# Side-chain replacements in a minibinder against an ASCH domain-containing protein

The target is an ASCH domain-containing protein from Bacillota.

Target sequence: MDVKTYWEKFTNEFPEYKNKAYTSWAFGVDSDHLVQLVKDGTKTATTSALTMYRLDDEPMPETGDVSIILESNDEPVCIIENIAVYQKPFKEIDEDFAFKEGEGDRSLSYWRQAHIAFFEPYYADYDISFNEDEIMVCEEFKCIYQ

Starting binder sequence: MLKIRPGKKEKLIRYLERLYDRILEKLASLLSSSSSSAEREVLIQFYGKQADFVAASIKRALANQ

Here is the predicted structure of the unmutated complex.
């Protein structure tokens, strides 16, 4: 099913979203696993870096944003709606947020290791260093359709 | 985390390959270290799992082009 047809199916069931703007995208690493975590309620948050948005010249996420989440084959799987978006230094991310992001054992220790492993090579490609003062862009969301 | 829009699979695959290479470099450094510690062993296990994870992601992305 393509994205346009999936959106029409959703908005026929939930007409309040008929005129809502949306985007579609997949999680970049382990997309099929991460979207399954969203569908089962384990994953209710995601993290990016402010620097990544600036380097890629992408619009910042906002509360109320609606996204169709794709699997690695570009098939739509679910729809999420952002319920909070905020910025926080990497070192200030806490156990509650790590649990909401839902990855690995959902611990802060795992969260920190996984995100350092992700950000360091990303930053290195631009000749910049990652450090714990880097500003994270935190999105909390709910799955509104699957 | 990286958000990948439709039609950006080539960029994703290239990033994952670079990430895989850097994870392998980190593992090689940890394994060749003369120092042995509980922290070192935890990091070896972590990066080993990450390497398997990224390799599977590359395979999946290539199969779905």

All structures and binding effects described here are predicted by computation, and none has been measured.

## The N-terminal loop and the second helix

The first mutant carries K3M in the binder's N-terminal loop, and its predicted binding is on par with that of the running best, the starting design. Lysine lies against target W25 and forms a salt bridge with E139, whereas methionine keeps W25 and adds Y53. The new nonpolar contact may offset the lost charge pair. The replacement is not kept.

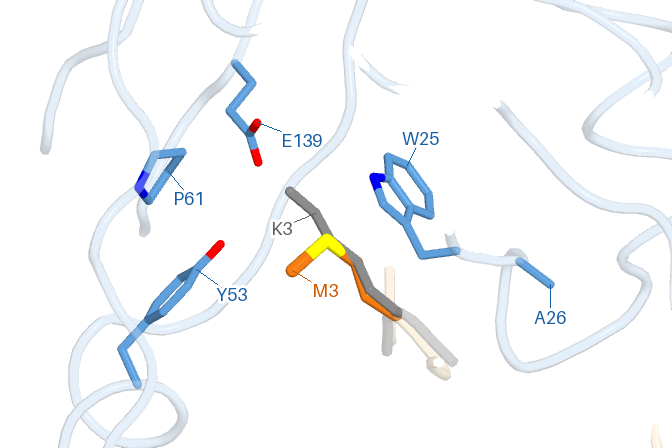
K3M near target W25, Y53 and E139, with the old side chain gray, the new one orange and target residues blue. Dashes in these pictures mark polar contacts in a single prediction; the text goes by what most predictions agree on, which may be fewer bonds.

With S57Y and R60Y in its second helix, the binder is expected to bind as avidly as the running best. Both original residues only graze the target. Both tyrosines reach target S72, and Y60 also contacts N73 and hydrogen-bonds to the backbone of each. These additions bring no evident benefit, and neither replacement is retained.

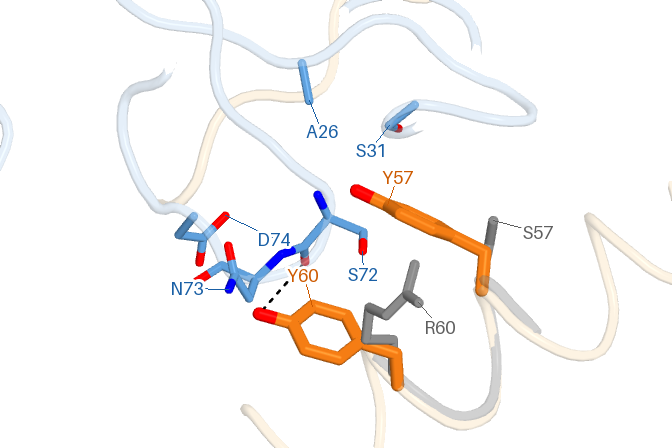
S57Y and R60Y near target S72, N73 and D74, with the old binder superimposed on the new pose.

The paired loop change P6Y and G7H is predicted to be neutral for binding. Position 6 trades contact with target L70 for D74, while histidine only brushes E58, where glycine had no stable partner. Binder M1 also exchanges its hydrogen bonds to target T47 and S48 for one to E101. Contacts seem mostly to be redistributed, and the pair is set aside.

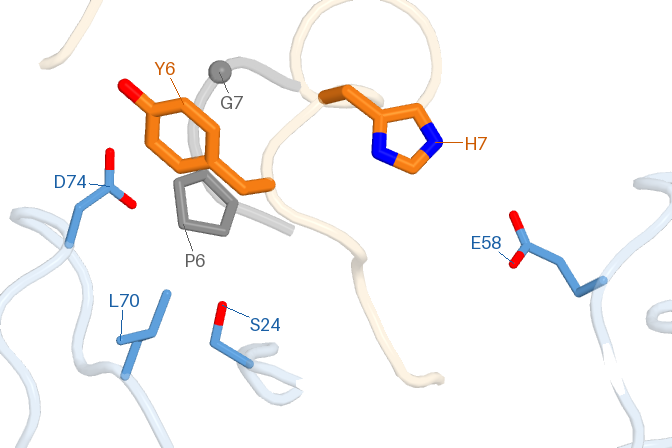
P6Y and G7H near target E58, L70 and D74.

After M1L, at the tip of the loop, modelled binding matches that of the running best. Leucine keeps the backbone hydrogen bond to target S48, loses that to T47 and rests against F118. Binder R5 also loses its salt bridge to target E58. Either hydrophobic side chain appears acceptable here, and methionine stays.

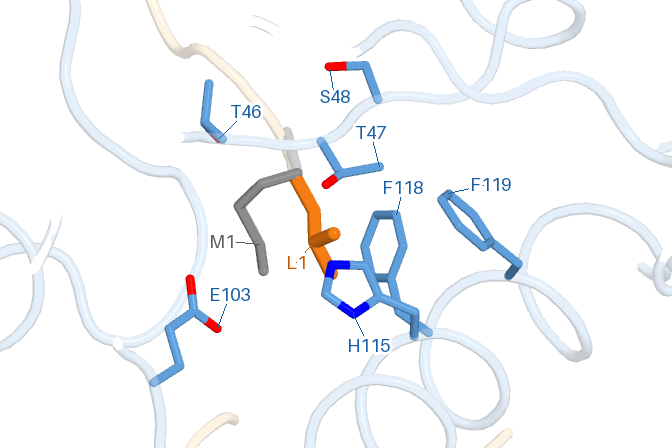
M1L near target T47, S48 and F118.

A binder with R5L in the loop and L43Q in the second helix should, by prediction, bind as avidly as the running best. Position 5 gives up the salt bridge to target E58 for nonpolar contact with W25, plausibly an even trade. Position 43 stays at the fringe of target Q113 with either residue. Neither replacement is adopted.

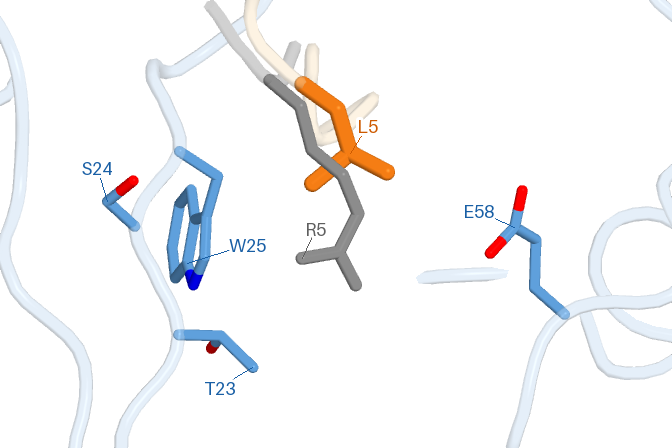
R5L near target W25 and E58.

Combining I4S in the loop with L16V in the first helix is computed to be neutral for binding. Serine preserves the main-chain hydrogen bond to target A26, which needs no particular side chain, and also settles against that residue. Valine, like leucine, hardly reaches target G28 and V29. The starting design remains the running best.

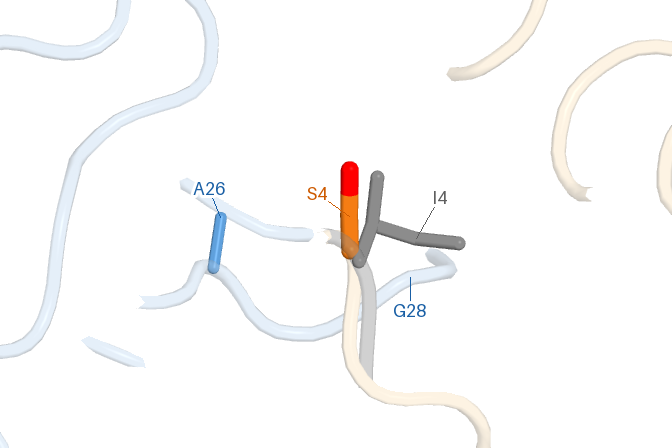
I4S beside target A26 and G28.

Predicted binding after the loop replacement P6H is level with that of the running best. Proline rests on target L70, whereas histidine makes only a glancing approach to D74. As with the tyrosine mutant, the L70 contact seems dispensable. Proline is retained.

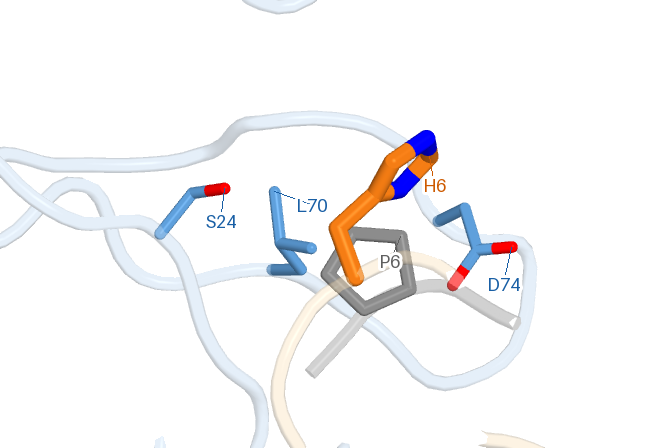
P6H near target L70 and D74.

With N64V, near the end of the second helix, the binder is expected to bind as avidly as the running best. Asparagine touches target N73, but valine finds no lasting partner, which suggests that this peripheral contact contributes little. The replacement is not kept.

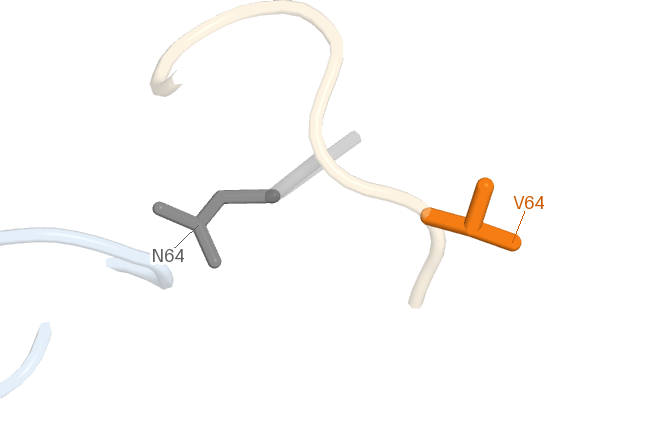
N64V, with the old binder superimposed on the new pose and no target residue near enough to draw.

Together, K3E in the loop and S57F in the second helix are predicted to hurt binding. The mutant cannot be placed reliably on the target, so its contacts are unknown. Glutamate could be repelled by target E139, the lysine's former partner. That would fit the tolerance of M3 and Y57 in earlier mutants, but phenylalanine may also be responsible. Both replacements are discarded.

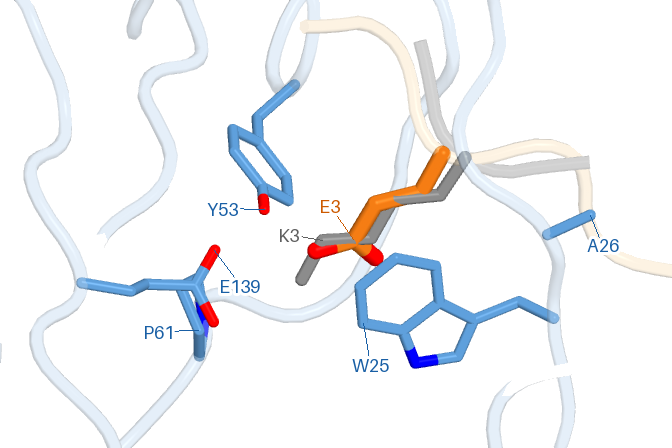
K3E near target W25, Y53 and E139.

## The first helix and its neighbours

With I4S in the loop and L12H in the first helix, predicted binding is better than that of the running best. Serine again lies against target A26 and keeps the main-chain bond. Histidine preserves leucine's contact with target G28 and adds a hydrogen bond to its backbone. Elsewhere, binder L2 reaches target M52 and binder L19 reaches P121, but both contacts also arose in the neutral I4S and L16V mutant. The gain cannot be assigned to either replacement alone, and both enter the running best.

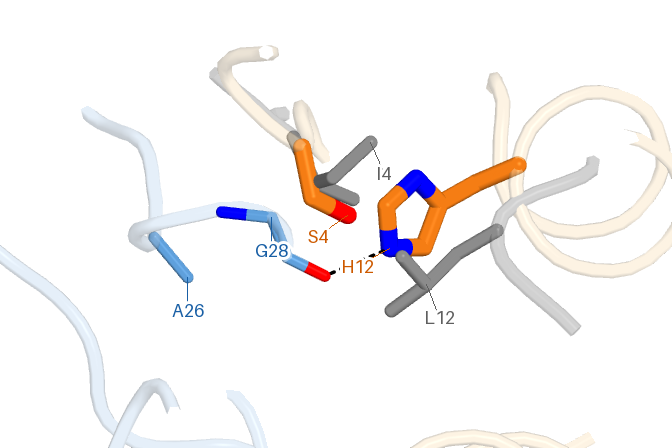
I4S and L12H beside target A26 and G28.

The binder with R22Y, further along the first helix, is expected to bind more avidly than the running best. Arginine contacts only target P121, whereas tyrosine spreads across A117, E120 and P121 and hydrogen-bonds to E120. A flat ring with a polar tip plausibly suits this helical surface, where nonpolar residues adjoin an acid. Y22 is carried forward.

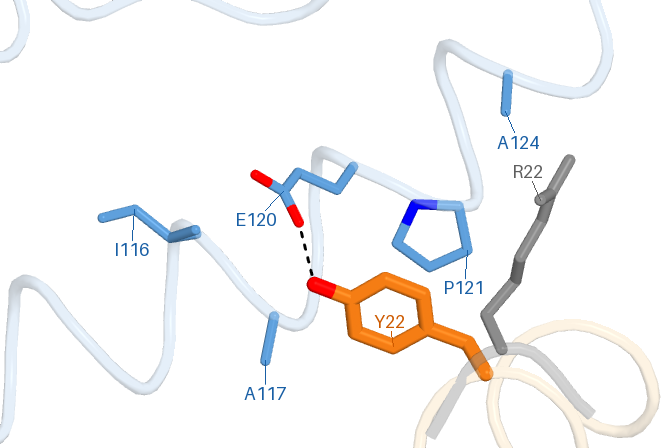
R22Y against target A117, E120 and P121.

The combination of L19F in the first helix and F53I in the second is predicted to help binding greatly. Leucine only skims target V29, A117, F118 and P121, while phenylalanine sits firmly against them. Isoleucine keeps the existing contact with target D30. In addition, binder Y15 reaches target P121, and binder N64 hydrogen-bonds to target D74. Better filling of the hydrophobic patch at position 19 is the likeliest explanation, although neither replacement is tested alone. Both join the running best.

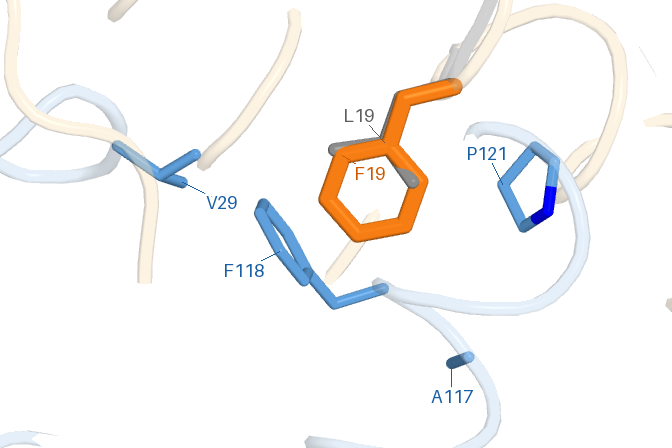
L19F against target V29, A117, F118 and P121.

After K9N, at the start of the first helix, computed binding is on par with that of the running best. The salt bridge to target D74 disappears, and asparagine finds no stable substitute. Binder N64 also lets go of target N73 and D74. This polar edge appears to contribute little, and lysine stays.

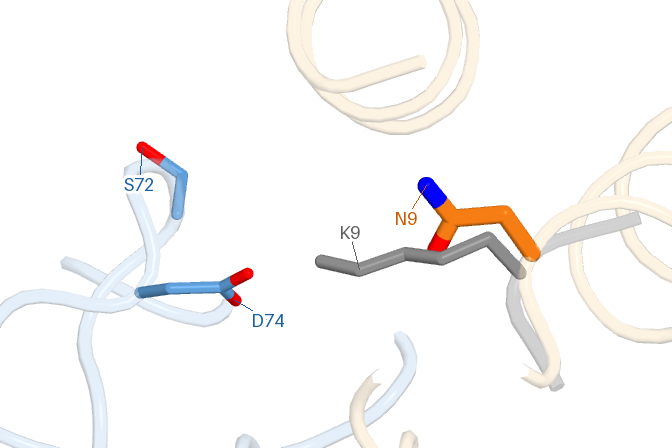
K9N near target S72 and D74.

## Contacts around target F118 and the polar rim

A binder with L2G in the loop and K9Y in the first helix is expected to bind less avidly than the running best. Glycine keeps the main-chain hydrogen bond to target G28 but loses leucine's contact with F118, although binder M1 now touches that ring. Tyrosine turns the salt bridge to target D74 into a hydrogen bond. Since K9N loses that bridge harmlessly, suspicion falls on glycine, which removes nonpolar surface and may loosen the loop. A cost from tyrosine is not excluded, and the pair is dropped.

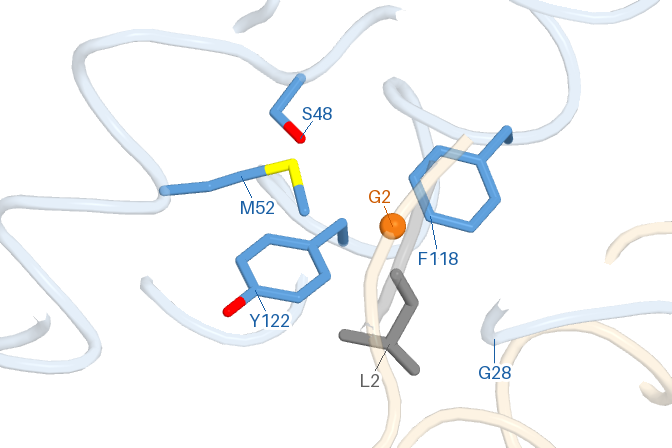
L2G near target G28, F118 and Y122.

The L2M change is predicted to be neutral for binding. Methionine preserves both the bond to target G28 and the contact with F118, and extends to Y122. Read alongside the glycine mutant, this suggests that the aromatic patch needs hydrophobic bulk more than one exact shape. Leucine is retained.

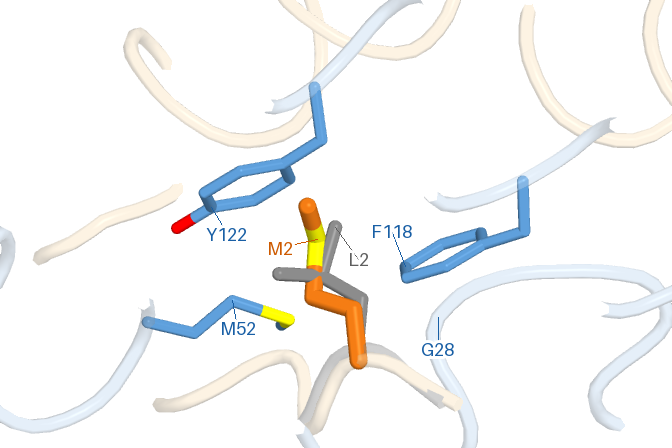
L2M near target G28, F118 and Y122.

Modelled binding after R60Y, now made alone, is comparable to that of the running best. In this background arginine forms a salt bridge with target D32 and touches S72, while tyrosine keeps only the S72 contact. The bridge seems expendable, as exposed charge pairs often are. The running best is unchanged.

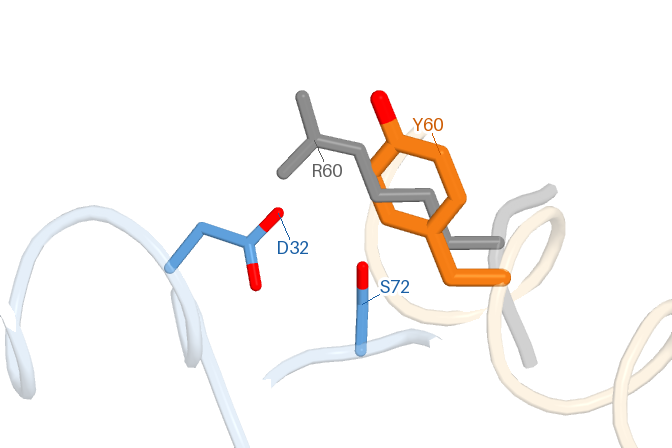
R60Y near target D32 and S72.

With Y22A in the first helix, the binder is expected to bind as avidly as the running best. Alanine still touches target P121 but gives up A117 and E120, including the hydrogen bond. This qualifies the earlier gain from R22Y: removing arginine may have mattered as much as adding a ring, or binder F19 may now cover the patch sufficiently. Tyrosine stays.

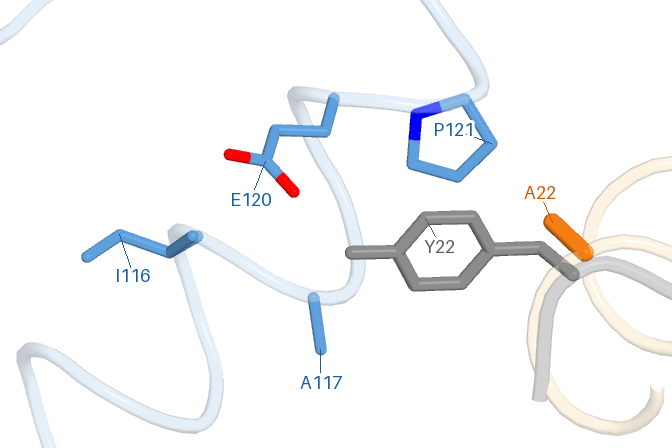
Y22A near target A117, E120 and P121.

The pairing of S4A in the loop with R60E in the second helix is computed to be neutral for binding. Alanine reproduces serine's contacts with target A26, so the hydroxyl appears unnecessary. Glutamate keeps the contact with target S72 but puts a like charge beside D32. The absence of a net penalty again suggests a permissive site. Neither replacement is carried forward.

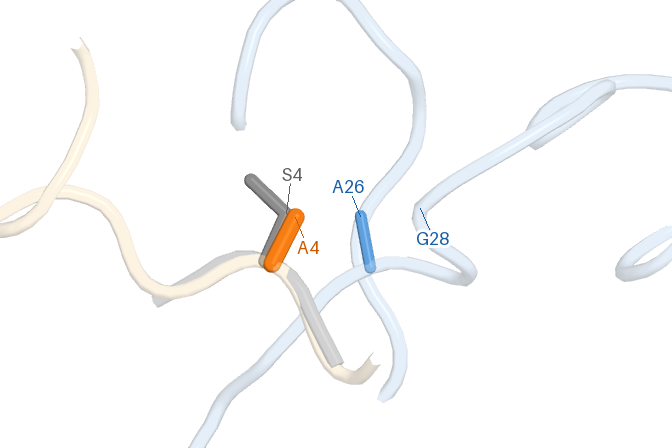
S4A beside target A26 and G28.

After H12L, which restores the original residue in the first helix, predicted binding is better than that of the running best. Leucine keeps the contact with target G28 without histidine's hydrogen bond. Binder P6 gains contact with target D74, while binder M1, R5 and K8 lose interactions with target S48, W25 and E58, respectively. These contacts do not explain the gain. Histidine's earlier success may have depended on its accompanying replacement or on the surrounding sequence. Leucine is adopted.

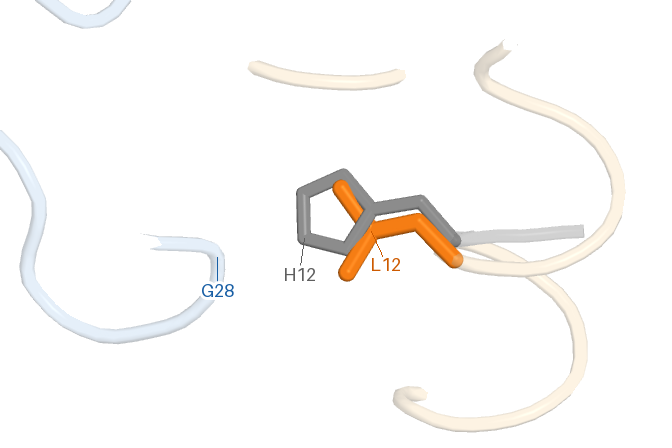
H12L beside target G28.

## The interface as a whole

This last mutant is the best design overall. It differs from the start by I4S, L19F, R22Y and F53I, and is predicted to bind far better, with a confidently modelled interface.

Final binder sequence: MLKSRPGKKEKLIRYLERFYDYILEKLASLLSSSSSSAEREVLIQFYGKQADIVAASIKRALANQ

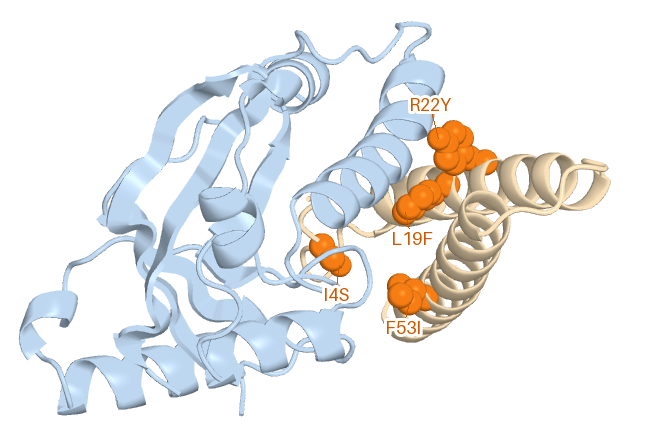
The final complex, with the target pale blue, the binder pale orange and side chains that differ from the start as orange spheres.

The predictions favor a binder that covers the hydrophobic surface of target A117, F118, P121 and Y122. Phenylalanine at binder position 19, introduced with I53, accompanies the largest gain, and leucine or methionine suits position 2. Tyrosine is preferred to arginine at position 22, although alanine serves equally once F19 and I53 are present. Binder Y15 and F46 also lie on the target's helices, and R18 pairs with target D125, but their importance is untested.

The binder's loop is held by main-chain hydrogen bonds from positions 1, 2 and 4 to target T47, G28 and A26. A small residue, serine or alanine, fits position 4, and in the final background leucine is favored over histidine at position 12. The salt bridges from binder positions 3, 5, 9 and 60 appear replaceable, and extra rings or hydrogen bonds toward target S72 and N73 bring no predicted benefit. The combinations to avoid are L2G with K9Y and K3E with S57F, most plausibly because the first strips hydrophobic contact from target F118 and the second places an acid beside target E139.